Reshaping a minibinder against ATP synthase subunit delta

The target, ATP synthase subunit delta from a Marinimicrobia bacterium (possibly a single domain of it): MKLNRKIKRYGEALYTASTKMEAVEEVYQSLSFVTQLLKQDASFRAFFHTRRIDSHQKDAIVGKVLGSNSHPLVSTLFGILSEKREYRLMSGIHRWVESRRERELNLLAVTAYTAEKLNEDEIGNITQALESSMAKRVEMSAETDGSLLGGIKLRMGNLFLDGSLQGQLARLKSGLI

The starting binder, 63 residues long: MSKAKLTPSERRRLLAALYLALALSRDGEIDPDEIRKLRRRYAKEFGDAAFDELAEAVEEEVR

Predicted structure:
């Protein structure tokens, strides 16, 4: 079975099971946490890969160690992927579930980039404006980008909306010429 | 004693394993080999009666 087909199969299975357990959000958050931990922590990766610990024990250990950051569906999947030595699939499964969740919730995931950190009120105001304009629910994350002179850039999937000072200056230059 | 004593956490773990196994099955029915493996793994902790009750309930939801 090709890698993409396996990712889809596991993603569909996980999403279906999470729906049955009325836990789509908890499962998504747990999957995101585990996937990020695998990216960031070499010891956790070594734990996922090791042949010294049985996969069902890994399932139980993940549940116990990560506590509320792990849903049993995700710790079970962790054990299954480890048993089958399909370590590379976890990140793909995460992206598949993320995309499916966004579709099902009519959700727009937006990252805002600014020169200086946004406070919670500013994030709330931008979120509300986008929700009104786009007729979708918006999940906002905010990052700083020191290369910006001012203003804001928004990333929505593959689309950028450039309200930065650089973008505003580019539009003024176009209109002055 | 017919009373199975699953904590909410233990019940969630068993349900998660069963729902995921069912979702990975081909015909909406968990492979008998997978059921035996899950029973061997979980019945030691939870008892056979609790396992059978939940496994049957999960499979019935799909049918």
């Amino acid at each position: 079975m090709k890698l993409n087909r396996k990712i889809k199969r596991y993603g569909e299975a996980l999403y279906t099971a999470s729906t049955k357990m009325e836990a789509v959000e908890e499962v998504y958050q747990s999957l995101s946490f585990v996937t990020q931990l695998l990216k960031q922590d070499a010891s956790f990766r070594a734990f996922f890969h090791t042949r010294r610990i049985d996969s069902h024990q890994k399932d139980a250990i993940v549940g116990k160690v990560l506590g509320s950051n792990s849903h049993p569906l995700v710790s079970t999947l962790f054990g299954i992927l480890s048993e089958k030595r399909e370590y590379r699939l976890m990140s793909g499964i995460h992206r598949w579930v993320e995309s499916r969740r966004e579709r099902e919730l009519n959700l727009l995931a937006v990252t805002a980039y600014t020169a200086e950190k946004l406070n919670e009120d500013e994030i709330g105001n931008i979120t509300q404006a986008l929700e009104s304009s786009m007729a979708k629910r918006v999940e906002m994350s905010a990052e700083t980008d020191g290369s910006l002179l001012g203003g804001i850039k928004l990333r929505m999937g593959n689309l950028f909306l450039d309200g930065s000072l650089q973008g505003q200056l580019a539009r003024l230059k176009s209109g002055l010429i | 004693m017919s009373k199975a004593k699953l904590t909410p956490s233990e019940r969630r773990r068993l349900l998660a394993a069963l729902y995921l196994a069912l979702a990975l099955s081909r015909d909406g029915e968990i492979d008998p080999d997978e059921i035996r493996k899950l029973r061997r793994r979980y019945a030691k902790e939870f008892g056979d009666a609790a396992f059978d009750e939940l496994a049957e309930a999960v499979e019935e939801e799909v049918r």

The site was mostly helical. Target Ala13, Leu14, Met21, Pro72, Leu73, Thr76 and Ile80 formed a largely nonpolar surface, accompanied by charged residues such as Arg9, Lys20, Asp59 and Glu83. The binder laid its first helix along this surface, while its second reached target His56, Asp59 and Glu83.

Every structure and outcome here was computed, and none was measured. Replacements always refer to the binder, and each trial was compared with the working design, the best one up to that point.

Trial 1 was Arg12Ala + Arg13Ser + Glu61Leu. Both arginines rested on target Pro72, and Arg12 also bonded to target Glu26 and His71, while Glu61 grazed target Lys20. Against the starting design, the variant was predicted to bind far more weakly. No reliable pose emerged, perhaps because the short side chains gave up the arginines' reach and charge.

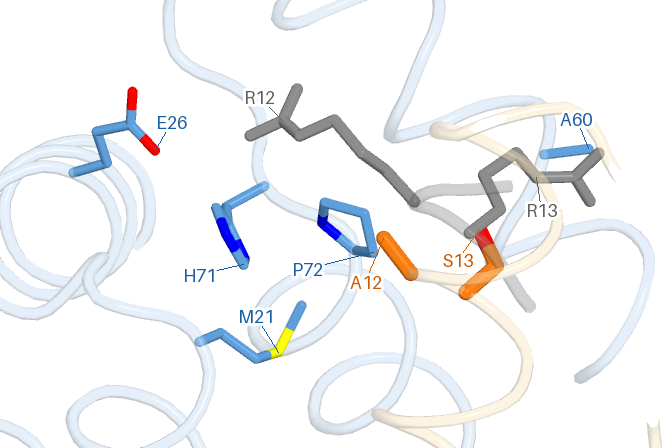
Arg12Ala and Arg13Ser near target Glu26, His71 and Pro72, with old side chains gray, new ones orange and target residues blue. These views use one predicted model apiece and draw its polar contacts as dashes; the text counts only contacts that most of the models share.

Trial 2 was Leu20Ile + Asp27Glu. Leu20 lay against target Ala13, Leu14, Thr76, Leu77 and Ile80, whereas Asp27 had no lasting partner. Predicted affinity turned out higher, and this became the working design. Ile20 kept target Ala13, Leu14 and Thr76, the longer Glu27 reached target Arg9, Glu12 and Ala13, and binder Arg13 gained a salt bridge to target Asp59. The extra reach may have outweighed the like charge of target Glu12, though neither replacement was tested alone.

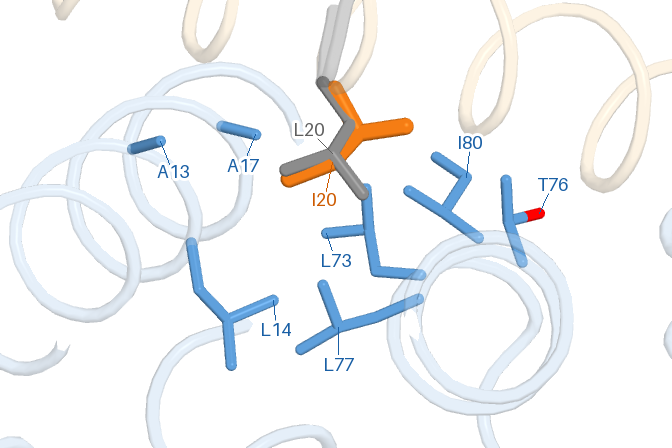
Leu20Ile among target Ala13, Leu14, Thr76, Leu77 and Ile80.

Trial 3 was Ala16Val + Tyr19Asp + Glu61Tyr. Ala16 nestled among target Met21, Pro72 and Leu73, Tyr19 covered target Ala17, Lys20 and Met21, and Glu61 brushed target Lys20. The model suggested that the combination severely hindered recognition. It found no convincing pose; crowding at 16 and a charge replacing the ring at 19 were both plausible causes.

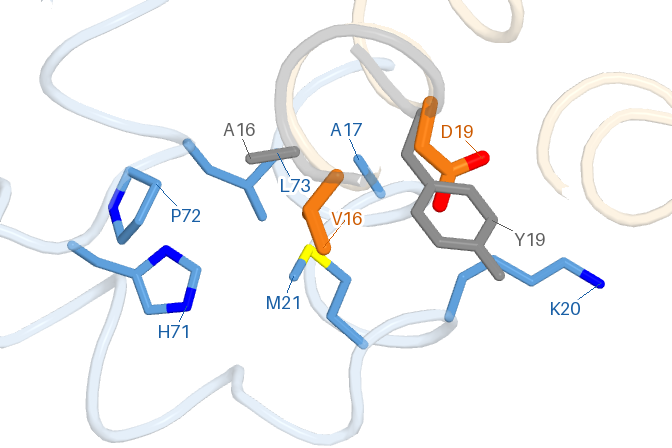
Ala16Val and Tyr19Asp overlaid on the earlier pose, near target Lys20, Met21 and Pro72.

Trial 4 was Glu45Lys + Glu61Asn + Arg63Gln. Glu45 hydrogen-bonded to target His56, Glu61 skimmed target Lys20, and Arg63 had no regular contact. Beside the working design, the variant was expected to bind much more weakly. Asn61 made a backbone hydrogen bond with target Lys20, but Lys45 found no partner, and binder Glu34 lost its salt bridge to target Lys84. The charge reversal at 45 may have loosened the second helix's grip.

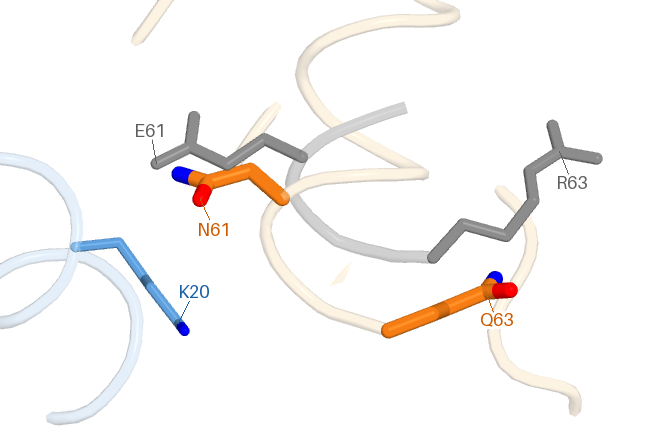
Glu61Asn and Arg63Gln, shown with target Lys20.

Trial 5 was Ile20Phe + Tyr42Phe + Glu45Lys. Ile20 touched target Ala13, Leu14 and Thr76, Tyr42 leaned on target His56 and hydrogen-bonded to target Asp59, and Glu45 bonded to the same histidine. Computed affinity came out far lower. Phe20 spread onto target Leu73, Leu77 and Ile80, but Phe42 and Lys45 both lost touch with the target. Broader nonpolar contact apparently could not make up for the missing polar links.

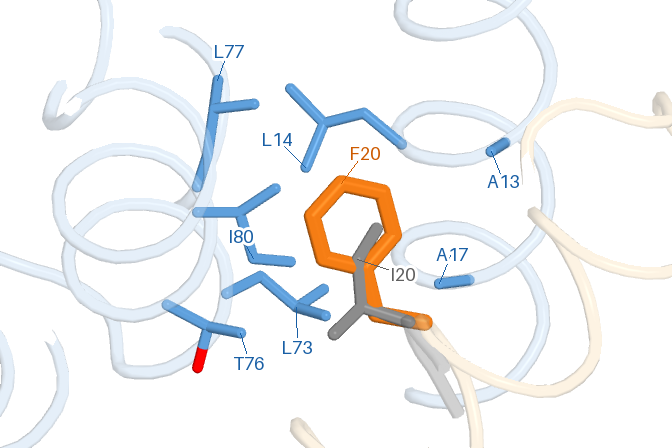
Ile20Phe beside target Leu14, Leu73, Leu77 and Ile80.

Trial 6 was Ala16Met + Tyr19Gln, changing the alanine beside target Pro72 and Leu73 and the ring over target Lys20 and Met21. According to the model, recognition suffered badly. No dependable pose was found. Methionine may have been too large for the space, and glutamine lacks tyrosine's flat packing surface.

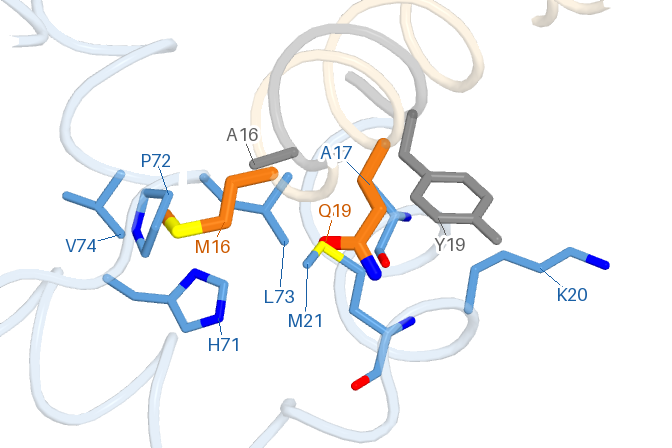
Ala16Met and Tyr19Gln overlaid on the earlier pose, near target Met21, Pro72 and Leu73.

Trial 7 was Arg12Tyr + Ala23Asp. Arg12 engaged target Glu26, His71 and Pro72, and Ala23 sat against target Ala13. The variant was predicted to bind more weakly than the working design. Tyr12 gave up the salt bridge to target Glu26 but kept a hydrogen bond to target His71 and added packing on target Met21. Asp23 paired with target Lys20, yet stripping water from a carboxylate beside a nonpolar surface may have cost more than that returned.

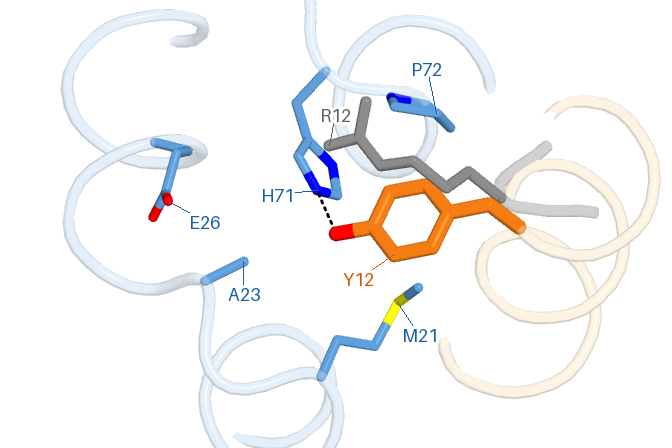
Arg12Tyr near target Met21, Glu26, His71 and Pro72.

Trial 8 was Ala16Val + Glu27Tyr + Arg41Ala. Ala16 adjoined target Pro72, Glu27 lay along target Arg9, Glu12 and Ala13, and Arg41 formed salt bridges with target Asp54 and Glu83. Modelled affinity fell sharply. Without a trustworthy pose the cause stayed uncertain, though the variant added bulk to the first helix while removing a well-connected charge from the second.

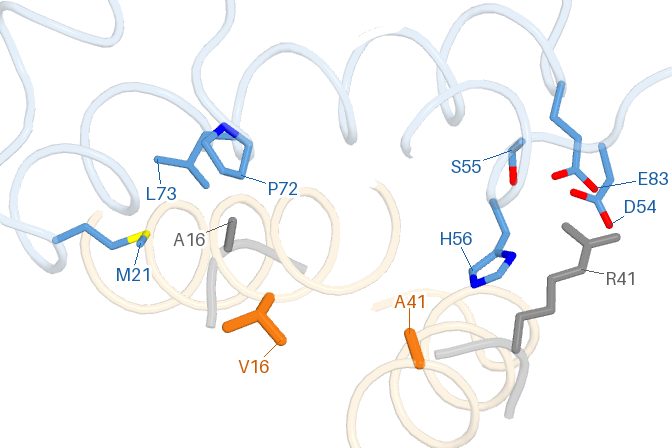
Ala16Val and Arg41Ala overlaid on the earlier pose, with target Pro72, Asp54 and Glu83.

Trial 9 was Arg13Thr + Glu27Lys + Glu29Gly. Arg13 paired with target Asp59, Glu27 touched target Arg9, and Glu29, in the loop, formed a salt bridge with that arginine. The model indicated greatly impaired recognition. It settled on no clear pose, plausibly because both salt bridges were removed and a positive charge was introduced near target Arg9.

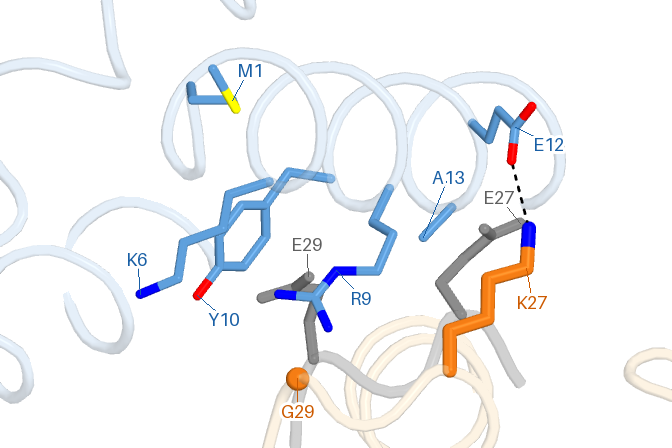
Glu29Gly and Glu27Lys near target Arg9, Tyr10 and Glu12.

Trial 10 was Glu29Met + Tyr42Ile. Glu29 contacted target Arg9, Tyr10 and Lys84, and Tyr42 held target His56 and Asp59. Variant and working design were predicted to bind about equally, so the working design stayed. Met29 traded the salt bridge for packing that extended to target Met1 and Lys6, while Ile42 made no lasting contact. A gain in the loop may have offset a loss on the second helix.

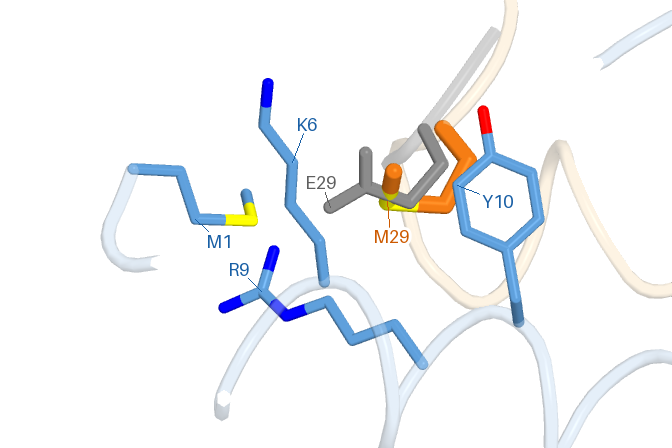
Glu29Met beside target Met1, Lys6, Arg9 and Tyr10.

Trial 11 was Leu24Phe + Glu27Asp. Leu24 fitted among target Tyr10, Ala13 and Ile80, and Glu27 reached target Arg9, Glu12 and Ala13. Predicted affinity turned out much lower. No credible pose remained. Since the starting design had docked with Asp27, the bulky ring at 24 was the likelier culprit.

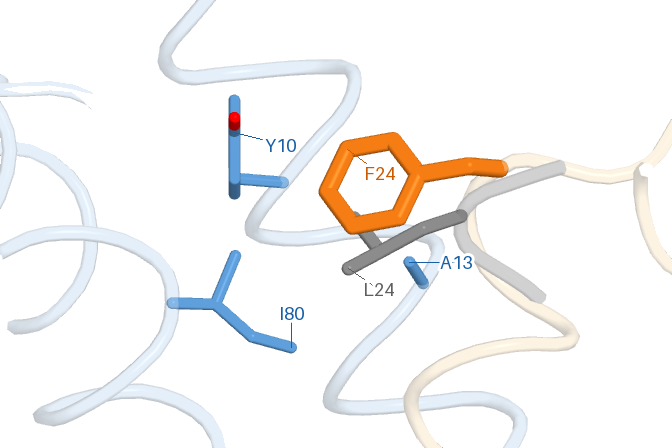
Leu24Phe overlaid on the earlier pose, among target Tyr10, Ala13 and Ile80.

Trial 12 was Arg12Lys + Tyr42Arg. Arg12 bonded to target Glu26 and His71, and Tyr42 to target Asp59. The model suggested that the pair hindered recognition. Lys12 kept the salt bridge but lost the hydrogen bond, while Arg42 bonded to target Asp59 and Thr76 but left target His56. Binder Ile20 also slipped off target Ala13 and Leu14, so favorable charge pairing may have come at the expense of fit.

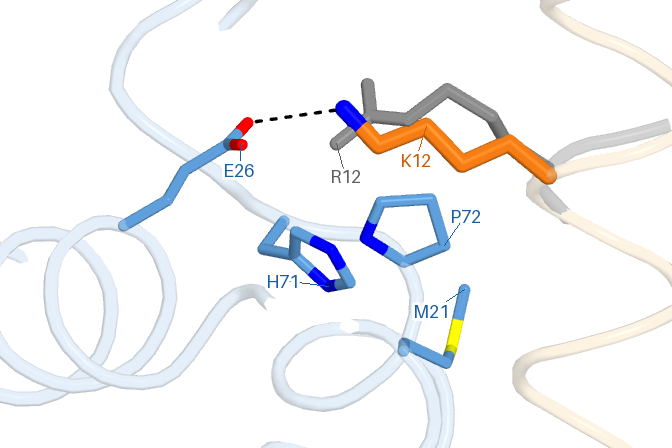
Arg12Lys near target Glu26, His71 and Pro72.

Trial 13 was Arg12Tyr + Glu29Met + Glu61Asn. Arg12 and Glu29 formed salt bridges with target Glu26 and Arg9 respectively, and Glu61 only grazed target Lys20. The variant was predicted to bind more tightly and became the working design. Tyr12 packed on target Met21, His71 and Pro72, still hydrogen-bonding to the histidine. Met29 lay against target Met1, Arg9 and Tyr10, and Asn61 made a backbone hydrogen bond with target Lys20. Added packing probably repaid the lost salt bridges. Each replacement had appeared earlier in a variant that was not kept, a reminder that a combination says little about any one member.

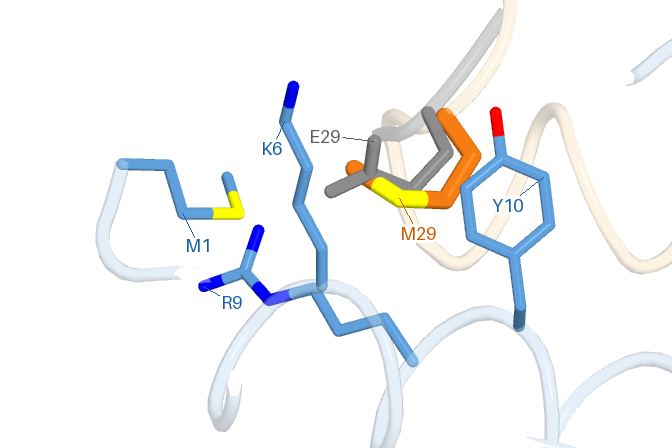
Glu29Met with target Met1, Lys6, Arg9 and Tyr10.

Trial 14 was Tyr19Ile + Ile20Leu + Leu38Val. Tyr19 covered target Lys20 and Met21, Ile20 touched target Ala13, Leu14, Leu73 and Thr76, and Leu38 met target Ile80. Computed affinity came out lower. Ile19 exchanged target Lys20 for Ala17, Leu20 exchanged target Ala13 for Leu77, and Val38 no longer reached the target. Shape seemed to matter even among nonpolar side chains.

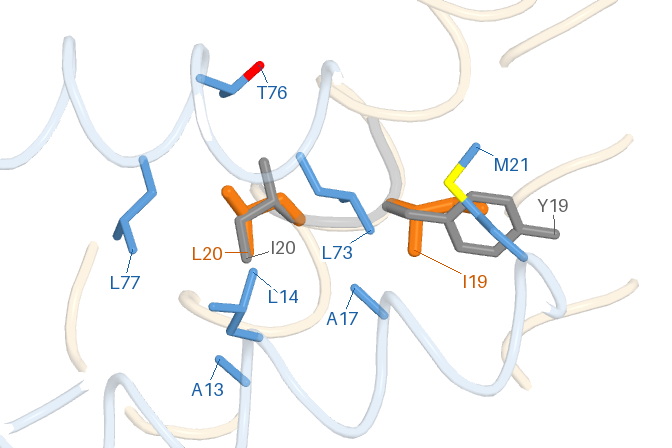
Ile20Leu and Tyr19Ile near target Ala13, Ala17, Met21 and Leu77.

Trial 15 was Ala16Asn + Ile20Val + Leu24Arg. The old residues lined one face of the first helix, running from target Pro72 past Leu14 to Tyr10. In the model, recognition deteriorated greatly. No reliable pose appeared, which would fit a nonpolar surface being offered an amide, a shortened side chain and a charge.

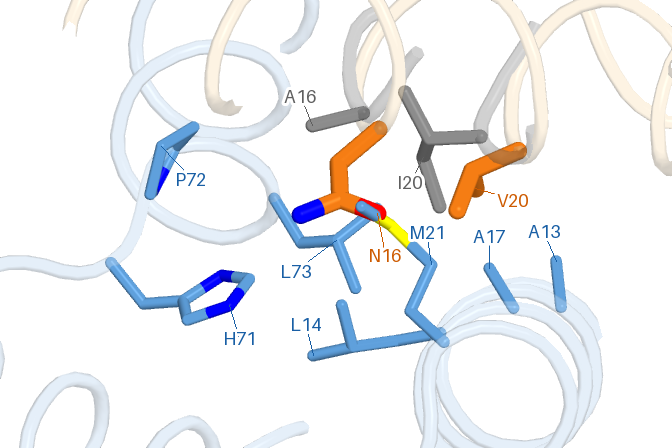
Ile20Val and Ala16Asn overlaid on the earlier pose, near target Leu14, Met21 and Leu73.

Trial 16 was Ala16Thr + Arg41Gly. Ala16 sat among target Met21, Pro72 and Leu73, while Arg41 engaged target Asp54, Ser55, His56 and Glu83. The variant was expected to bind more weakly than the working design. Thr16 kept alanine's neighbors, so the position had some room, but Gly41 made only a backbone hydrogen bond with target His56. Losing the arginine's salt bridges was the more visible explanation.

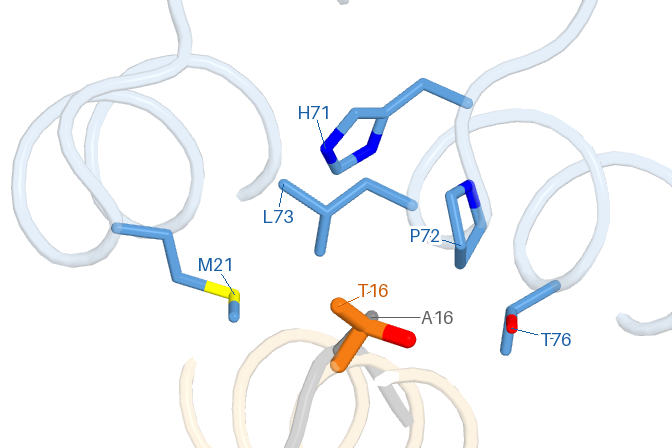
Ala16Thr among target Met21, Pro72 and Leu73.

Trial 17 was Met29Tyr + Asn61Tyr. Met29 rested on target Met1, Arg9 and Tyr10, and Asn61 bonded with target Lys20. Predicted affinity dropped steeply. There was no convincing pose, and the earlier contacts did not reveal which ring was responsible.

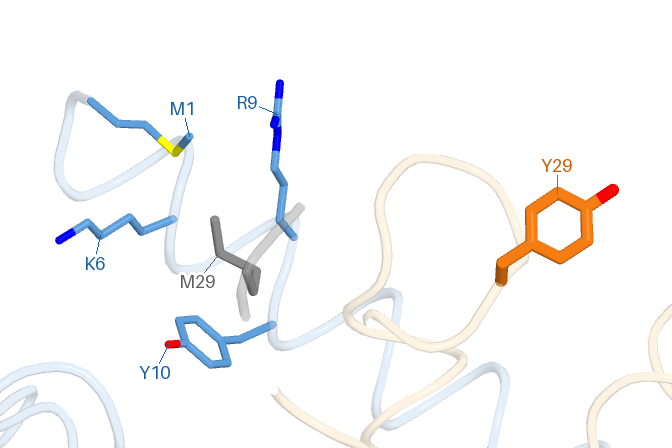
Met29Tyr overlaid on the earlier pose, near target Met1, Arg9 and Tyr10.

Trial 18 was Leu24Ala + Glu27Arg. Leu24 packed against target Tyr10, Ala13 and Ile80, and Glu27 lay along target Arg9, Glu12 and Ala13. The model suggested severely hindered recognition. It gave no dependable pose; alanine probably left a gap, and arginine may have been repelled by target Arg9.

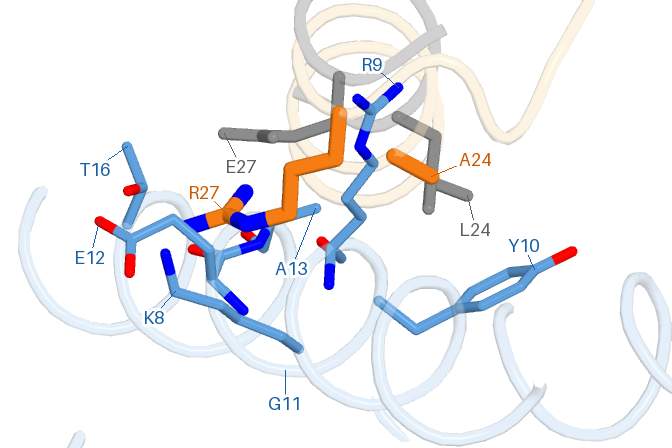
Glu27Arg and Leu24Ala overlaid on the earlier pose, near target Arg9, Tyr10 and Glu12.

The best design overall came from trial 13 and carried Arg12Tyr + Leu20Ile + Asp27Glu + Glu29Met + Glu61Asn. It had a confidently modelled interface and was predicted to bind far better than the start.

Its sequence: MSKAKLTPSERYRLLAALYIALALSREGMIDPDEIRKLRRRYAKEFGDAAFDELAEAVEENVR

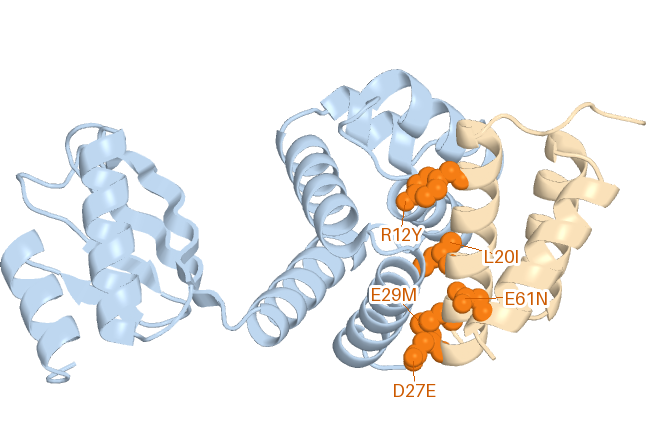
The final complex, with the target pale blue, the binder pale orange and side chains that differ from the start as orange spheres.

The predictions favored a closely fitted nonpolar face on the binder's first helix: small Ala16 against target Met21, Pro72 and Leu73, aromatic Tyr19 over target Lys20 and Met21, and medium-sized Ile20 and Leu24 around target Ala13. At the edges, they favored Tyr12 by target His71, Glu27 and flexible Met29 by target Arg9, and Asn61 by target Lys20. The preferred polar links joined binder Arg13 and Tyr42 to target Asp59, binder Arg41 to target Asp54 and Glu83, and binder Glu45 to target His56.

The computed results argued against enlarging binder position 16, moving away from leucine at 24, placing acids at 19 or 23, putting positive charge at 27 or 45, and shortening the arginines at 13 and 41. Because replacements always came in groups, these preferences remain inferences about individual positions.